The target was a sigma factor from Actinomycetes, possibly a single domain of it.

Target sequence: MADRAIFQDFVVARSDRLLRFAYLLTHDWATAEDLLQESLAKAWFAWPGIDEPEAYVRRVLITTYTGVPVANSENPTDIALNCGY

Starting antibody Fv, numbered sequentially along each chain: VH: DVQLQESGPSLVKPSQTLSLTCSVTGDSIEYSTWSWIRKFPGNRLEYMGFVIYEPFPGYNPSLKSRISITRDTSKNQYYLDLNSVTTEDTATYYCANDEDYYWGQGTLVTVSA VL: DIVLTQSPATLSVTPGNSVSLSCRASQSVRSHLHWYQQKSHESPRLLIKYATTRESGIPSRFSGSGSGTDFTLSINSVETEDFGMYFCQQGRNLPFTFGGGTKLEIK

Computed backbone of the complex, before any changes:
């Protein structure tokens, strides 16, 4: 409950910035919206372990869009997979 | 705090390549959007392009055949290369962060024979 | 490319009076309109983002309004440090574009 409220506050405060970043990555607003939704879902499941959430979401946007896994690092996707993804 | 500093030559001859460096301190460039913007004499501003992740930069179509924006995360720097310059490329060049709207101080580049 | 037309080109004002600066877009940019101030020999400074959101550290005498194609920057009780150039920028469609600017000068 508290973690969900903190995540929702983060999304509200940063959504315009993150959507702009997704648009710059995809060059298309509809694709950017879909990409951001997918990336925020991953961040939701990793939320308890995220130290710098905006930087984390930007990394997820890039890796999700390019299809390039996060190599040789603490992979946030592993946290999402543990939560049933 | 994040600081951006442009560096490079102040004078470039026509037909040469204009090459500038933006040095970033106070944050990593790896997962952010880094852009180049120029201001012509007469106060007209032009968004030149950006880089997030190589090899996928985005360029203003007016410059696409001449522009390259690259980065080196190990030096925390990103770069502008503008080929085949003319006197119409004389401008003050700024590097900028697109997430938090930080701008460098700008560097005047004059293209002259 | 989306053309942003700023008017007037020059605005002369006595300190203490209020002014409004206009920016019109050639097509809808929704709320993706940002306002910058640039004083002589300085880099641009963001004042207002997304049409209405004042950037941290910007005095409350600055406010933005509008959406779609018509936008206004208002300065209530202009102070001497406010003189300089003002630019709007759209962030809706690549390539992002700037208006031609309004020069705010002392009357």
């Amino acid at each position: 409950m508290a973690d969900r409220a903190i995540f929702q506050d983060f999304v509200v405060a940063r959504s315009d910035r993150l959507l702009r970043f997704a648009y710059l990555l995809t060059h298309d607003w509809a694709t950017a919206e879909d990409l951001l939704q997918e990336s925020l879902a991953k961040a939701w499941f990793a939320w308890p372990g995220i130290d710098e959430p905006e930087a984390y979401v930007r990394r997820v946007l890039i890796t999700t869009y390019t299809g390039v896994p996060v190599a040789n690092s603490e992979n946030p996707t592993d946290i999402a997979l543990n939560c049933g993804y | 705090d994040v600081q951006l500093q442009e560096s490079g030559p102040s004078l470039v001859k026509p037909s040469q390549t204009l090459s500038l460096t933006c040095s970033v301190t106070g944050d990593s460039i790896e997962y952010s959007t880094w852009s180049w913007i120029r201001k012509f004499p007469g106060n007209r501003l032009e968004y030149m392009g950006f880089v997030i992740y190589e090899p996928f930069p985005g360029y203003n179509p007016s410059l696409k055949s001449r522009i390259s924006i690259t980065r080196d995360t190990s030096k925390n720097q990103y770069y502008l290369d503008l080929n085949s310059v003319t006197t119409e490329d004389t401008a003050t060049y700024y590097c900028a962060n697109d997430e938090d709207y930080y701008w460098g101080q700008g560097t005047l580049v004059t293209v002259s024979a | 490319d989306i053309v942003l037309t700023q008017s007037p080109a020059t605005l002369s004002v006595t300190p203490g009076n209020s002014v409004s600066l206009s920016c019109r877009a050639s097509q809808s940019v929704r709320s993706h309109l940002h306002w910058y101030q640039q004083k002589s020999h300085e880099s641009p400074r963001l004042l207002i983002k997304y049409a209405t959101t004042r950037e941290s550290g910007i005095p409350s005498r600055f406010s933005g309004s509008g959406s779609g194609t018509d936008f206004t920057l208002s300065i209530n009780s202009v102070e001497t440090e406010d003189f300089g150039m003002y630019f709007c920028q759209q962030g809706r469609n690549l390539p992002f574009t700037f208006g031609g600017g309004t020069k705010l000068e002392i009357k």

All structures and binding effects here were computed, and none has been tested by experiment.

## Variant 1

Heavy-chain S32K+E99D was predicted to weaken binding sharply. In CDR-H1, S32 had hydrogen-bonded to target R58, while E99 in CDR-H3 lay against target F21 and R58. The variant could not be placed reliably. Lysine may have repelled R58, though neither swap was isolated.

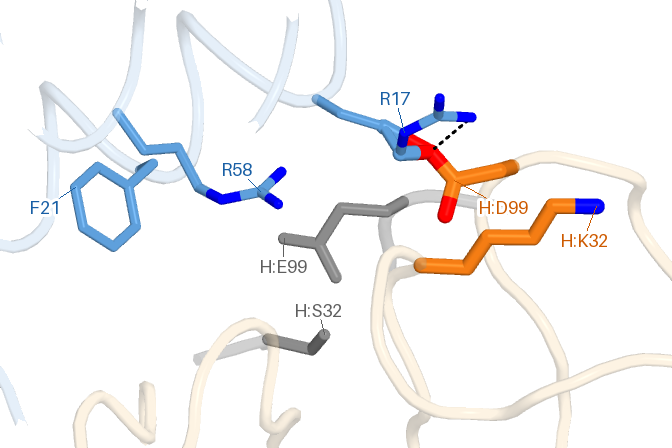
Heavy-chain S32K+E99D near target R17, F21 and R58, with old side chains gray, new ones orange and target residues blue. These views use one predicted model apiece and draw its polar contacts as dashes; the text follows the consensus of the predictions, so the two can differ.

## Variant 2

Predicted binding weakened with heavy-chain S32F plus light-chain F96S. Heavy-chain F32 rested against target E54 and R58 but gave up serine's hydrogen bond. In CDR-L3, F96 had covered target R20, Y23 and L24, whereas the small serine made no lasting contact. Either loss could have contributed.

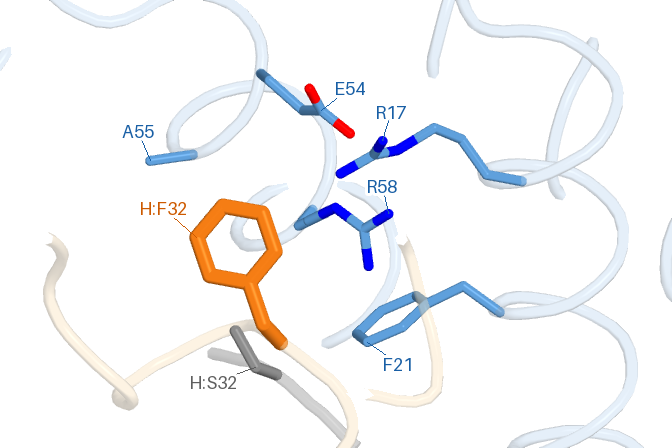
Heavy-chain S32F with target R17, F21, E54, A55 and R58.

## Variant 3

Heavy-chain F50Q+E99D was predicted to strengthen binding and became the parent. Q50 in CDR-H2 touched target L24, as phenylalanine had. The shorter D99 left target F21, kept its backbone hydrogen bond to R17 and formed a salt bridge with R58. That charge pairing plausibly helped, although Q50 may have shared the credit. E99D's presence here made S32K the likelier problem in variant 1.

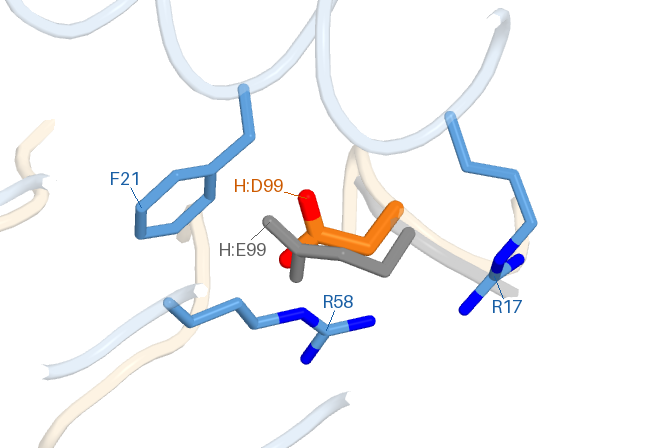
Heavy-chain E99D with target R17, F21 and R58.

## Variant 4

On its own, light-chain F96H was predicted to weaken binding greatly. The parent's phenylalanine sat against target Y23 and L24, and histidine left no dependable model of the complex. Together with variant 2, this suggested that the patch needed a large nonpolar partner.

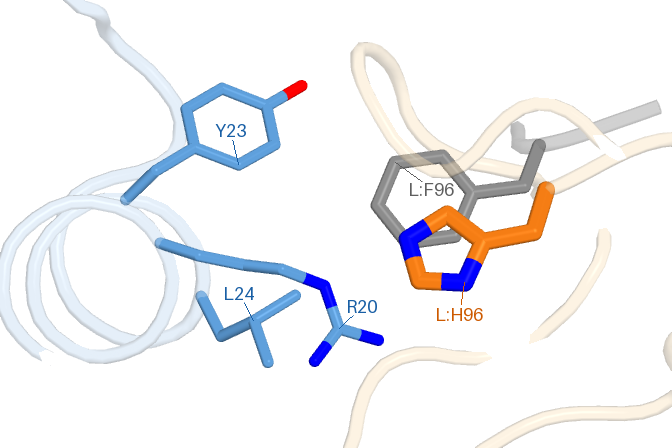
Light-chain F96H with target R20, Y23 and L24.

## Variant 5

Heavy-chain Y31S weakened predicted binding. Tyrosine had lain across target R59 and I62, but serine only grazed R58, and heavy-chain F56 also lost contact with target Y65. Serine was probably too small to cover this helical surface.

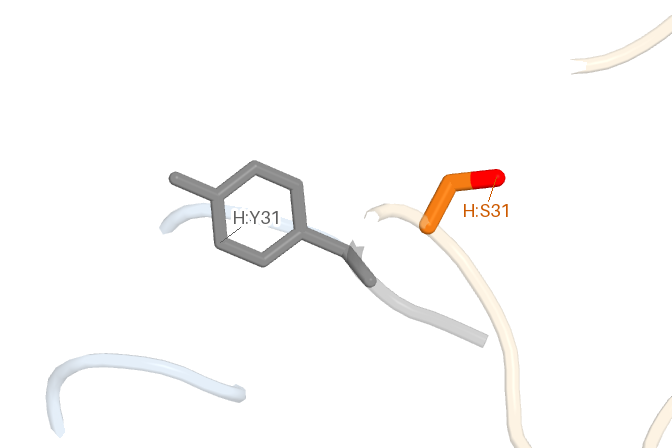
Heavy-chain Y31S, with the old binder laid onto the new pose and no target residue near enough to draw.

## Variant 6

Combining heavy-chain S32G+Y101L with light-chain Y50R was predicted to weaken binding severely. Heavy-chain S32 had bonded to target R58, heavy-chain Y101 had leaned on target R20, and light-chain Y50 in CDR-L2 had met target D16. No trustworthy pose emerged, so the cause stayed unresolved.

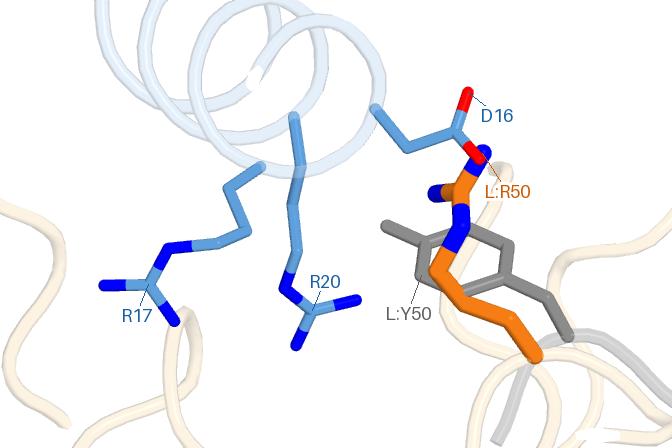
Light-chain Y50R near target D16, R17 and R20, with the variant laid onto the parent's pose.

## Variant 7

The single heavy-chain swap I52F was predicted to weaken binding. From CDR-H2, isoleucine had fitted against a hydrophobic cluster of target F21, L24, L25 and I62. Phenylalanine lost I62 and the pose moved, separating heavy-chain Y53, D99 and Y101 from target T66, R17 and R20, respectively. The ring seemed too bulky for the site.

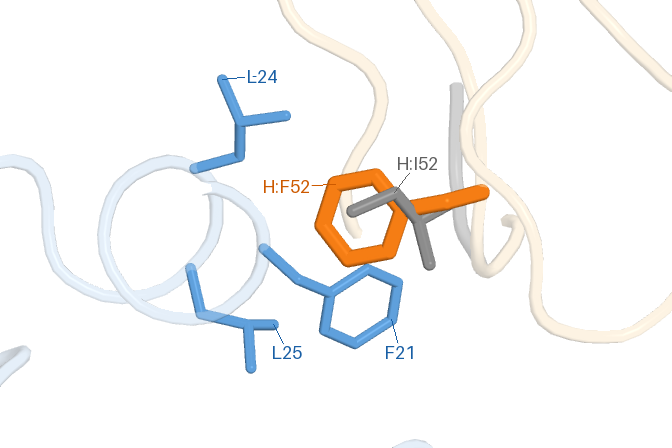
Heavy-chain I52F with target F21, L24 and L25, the old binder laid onto the new pose.

## Variant 8

Binding was predicted to weaken with heavy-chain S32R+D99E. R32 replaced a hydrogen bond to target R58 with a nearby positive charge, echoing the suspected repulsion from lysine. E99 still paired with R58 but lost the backbone bond to target R17, and heavy-chain D98 lost its salt bridge to target R20.

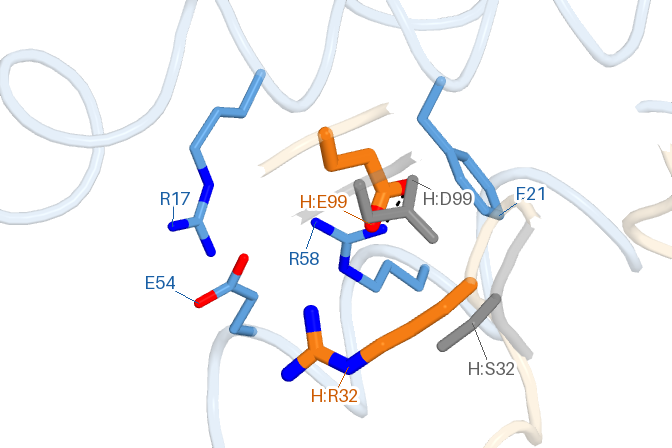
Heavy-chain S32R+D99E with target R17, F21, E54 and R58.

## Variant 9

Heavy-chain I52F+P57T brought a large predicted weakening. F52 again missed target I62, with the same losses elsewhere as in variant 7. In CDR-H2, P57 had brushed target H27, while T57 found no stable partner. The contacts did not explain why the pair fared worse than I52F alone.

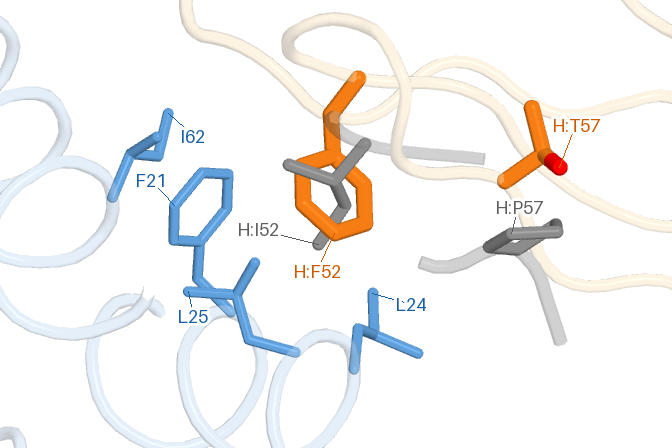
Heavy-chain I52F+P57T with target F21, L24, L25 and I62.

## Variant 10

Heavy-chain I52V plus light-chain Y50V was predicted to weaken binding. Heavy-chain V52 still reached the whole hydrophobic cluster, but light-chain V50 fell away from target D16. The salt bridge between heavy-chain D98 and target R20 also disappeared. Losing the tyrosine may have mattered more, though valine could have filled the cluster less snugly.

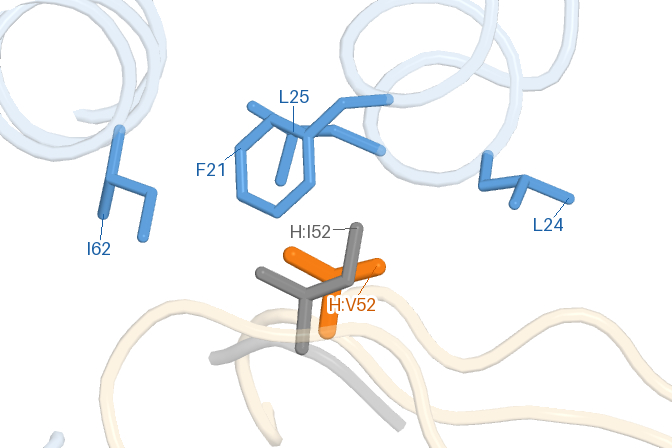
Heavy-chain I52V with target F21, L24, L25 and I62.

## Variant 11

Predicted binding weakened steeply with heavy-chain Y31Q+I52K plus light-chain L94I. The complex could not be modeled with confidence. Heavy-chain Y31 and I52 had both touched target I62, and light-chain L94 in CDR-L3 had nestled against target Y23, L24 and H27. Putting a charged lysine into the hydrophobic cluster was a likely cost, but was not tested separately.

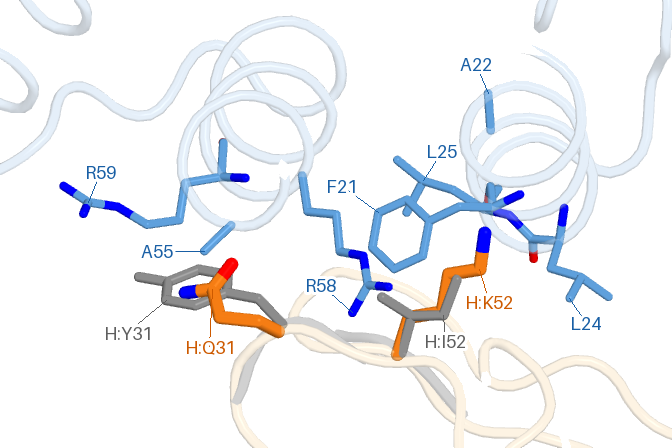
Heavy-chain Y31Q+I52K near target F21, A22, L24, L25, A55, R58 and R59, with the variant laid onto the parent's pose.

## Variant 12

Heavy-chain I52M+Y53T with light-chain G91D was predicted to weaken binding. Heavy-chain M52 missed target I62, and T53 kept I62 but lost T66. In CDR-L3, where glycine had scarcely reached the target, D91 formed a salt bridge with target R20, as did heavy-chain D99. These new charge pairs apparently could not offset the lost packing.

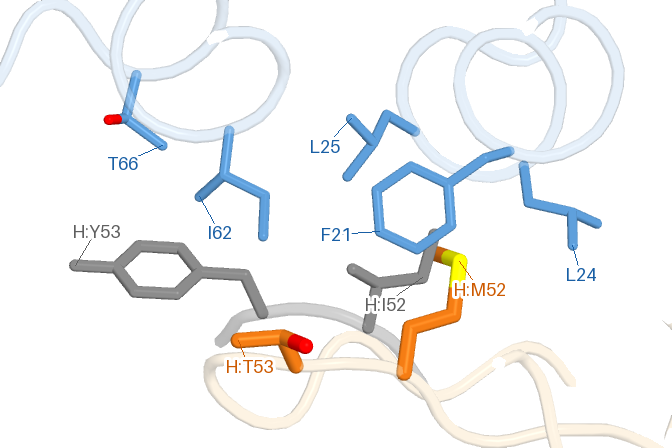
Heavy-chain I52M+Y53T with target F21, L24, L25, I62 and T66.

## Variant 13

Heavy-chain Y31L+S32H plus light-chain Y50W left predicted binding essentially unchanged, and the parent was retained. Heavy-chain L31 kept target R59 and traded I62 for R58, while H32 preserved the hydrogen bond to R58. Light-chain W50 touched target D16 and R20. Each replacement seemed to do roughly its predecessor's job, although gains and losses may have canceled.

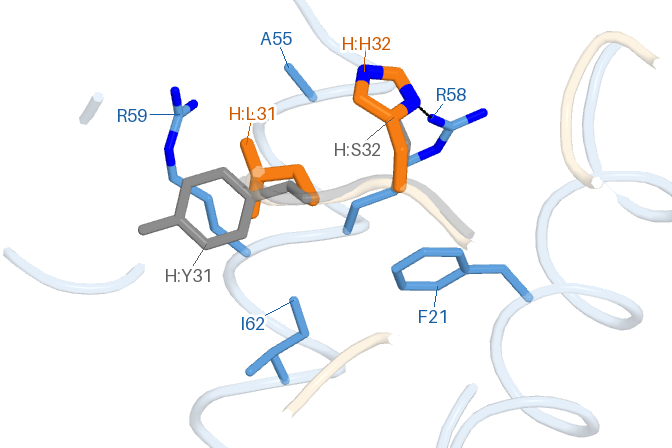
Heavy-chain Y31L+S32H with target F21, A55, R58, R59 and I62.

## Variant 14

Heavy-chain D98E alone was predicted to strengthen binding and was carried forward. Like aspartate, this CDR-H3 glutamate made a salt bridge and a backbone hydrogen bond with target R20 and touched L24. The unchanged contacts did not explain the gain, though the longer side chain may have met the arginine at a better angle.

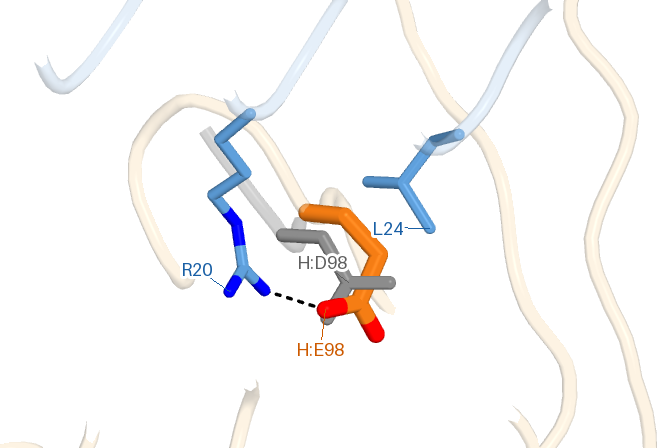
Heavy-chain D98E with target R20 and L24.

## Variant 15

Heavy-chain Y53L+F56Y+P57T, all in CDR-H2, was predicted to strengthen binding and was kept. L53 held target I62 and exchanged T66 for V68. Y56 retained target Y65 and T66 and added L25. The backbone hydrogen bond to target H27 passed from heavy-chain position 56 to T57, while heavy-chain Q50 lost one to the backbone of target L24.

Better packing across the loop may have driven the gain, but no swap was isolated. The contrast with variant 9 suggested that threonine's effect depended on its neighbors.

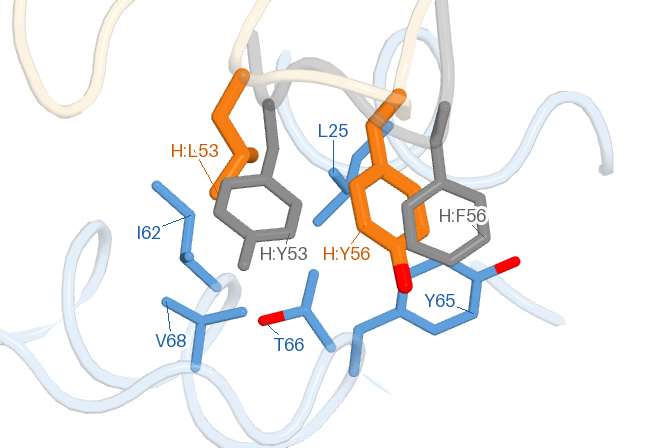
Heavy-chain Y53L+F56Y with target L25, I62, Y65, T66 and V68.

## The final design

Variant 15 was the best overall, with a confidently modeled interface and much stronger predicted binding than the start. It carried heavy-chain F50Q+Y53L+F56Y+P57T+D98E+E99D and an unchanged light chain.

Final sequence: VH: DVQLQESGPSLVKPSQTLSLTCSVTGDSIEYSTWSWIRKFPGNRLEYMGQVILEPYTGYNPSLKSRISITRDTSKNQYYLDLNSVTTEDTATYYCANEDDYYWGQGTLVTVSA VL: DIVLTQSPATLSVTPGNSVSLSCRASQSVRSHLHWYQQKSHESPRLLIKYATTRESGIPSRFSGSGSGTDFTLSINSVETEDFGMYFCQQGRNLPFTFGGGTKLEIK

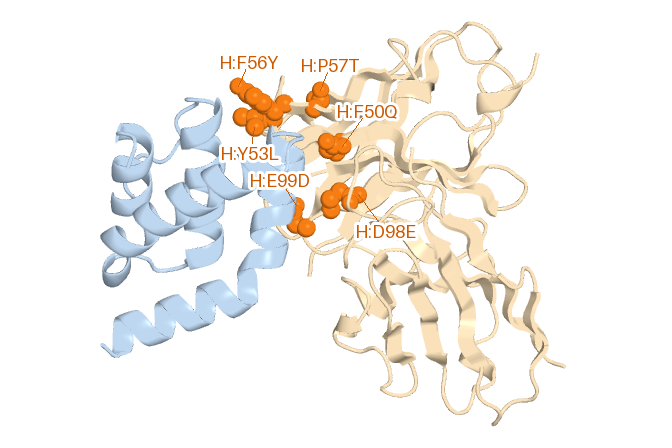
The final complex, with the target pale blue, the binder pale orange and side chains that differ from the start shown as orange spheres.

## What the target wanted

The predictions favored nonpolar packing on the target's helices, flanked by acidic side chains for its arginines. Isoleucine at heavy-chain 52 best suited target F21, L24, L25 and I62, with heavy-chain L53 and Y56 extending coverage toward target Y65, T66 and V68. Target R59 favored a large side chain at heavy-chain 31, and target Y23 and L24 favored phenylalanine at light-chain 96. Light-chain H32 and R92 against target W29, and light-chain L94 against target Y23, persisted throughout the parent line.

Heavy-chain E98, D99 and D100 paired with target R20, R58 and R17, respectively. Variants fared best with a hydrogen-bonding serine or histidine at heavy-chain 32 and an aromatic at light-chain 50, though those positions changed only in combinations.

The predictions argued against shrinking heavy-chain 31 to serine, putting a polar residue at light-chain 96 or placing a bulky ring at heavy-chain 52. Less directly, they also disfavored positive charge in the hydrophobic cluster or beside target R58.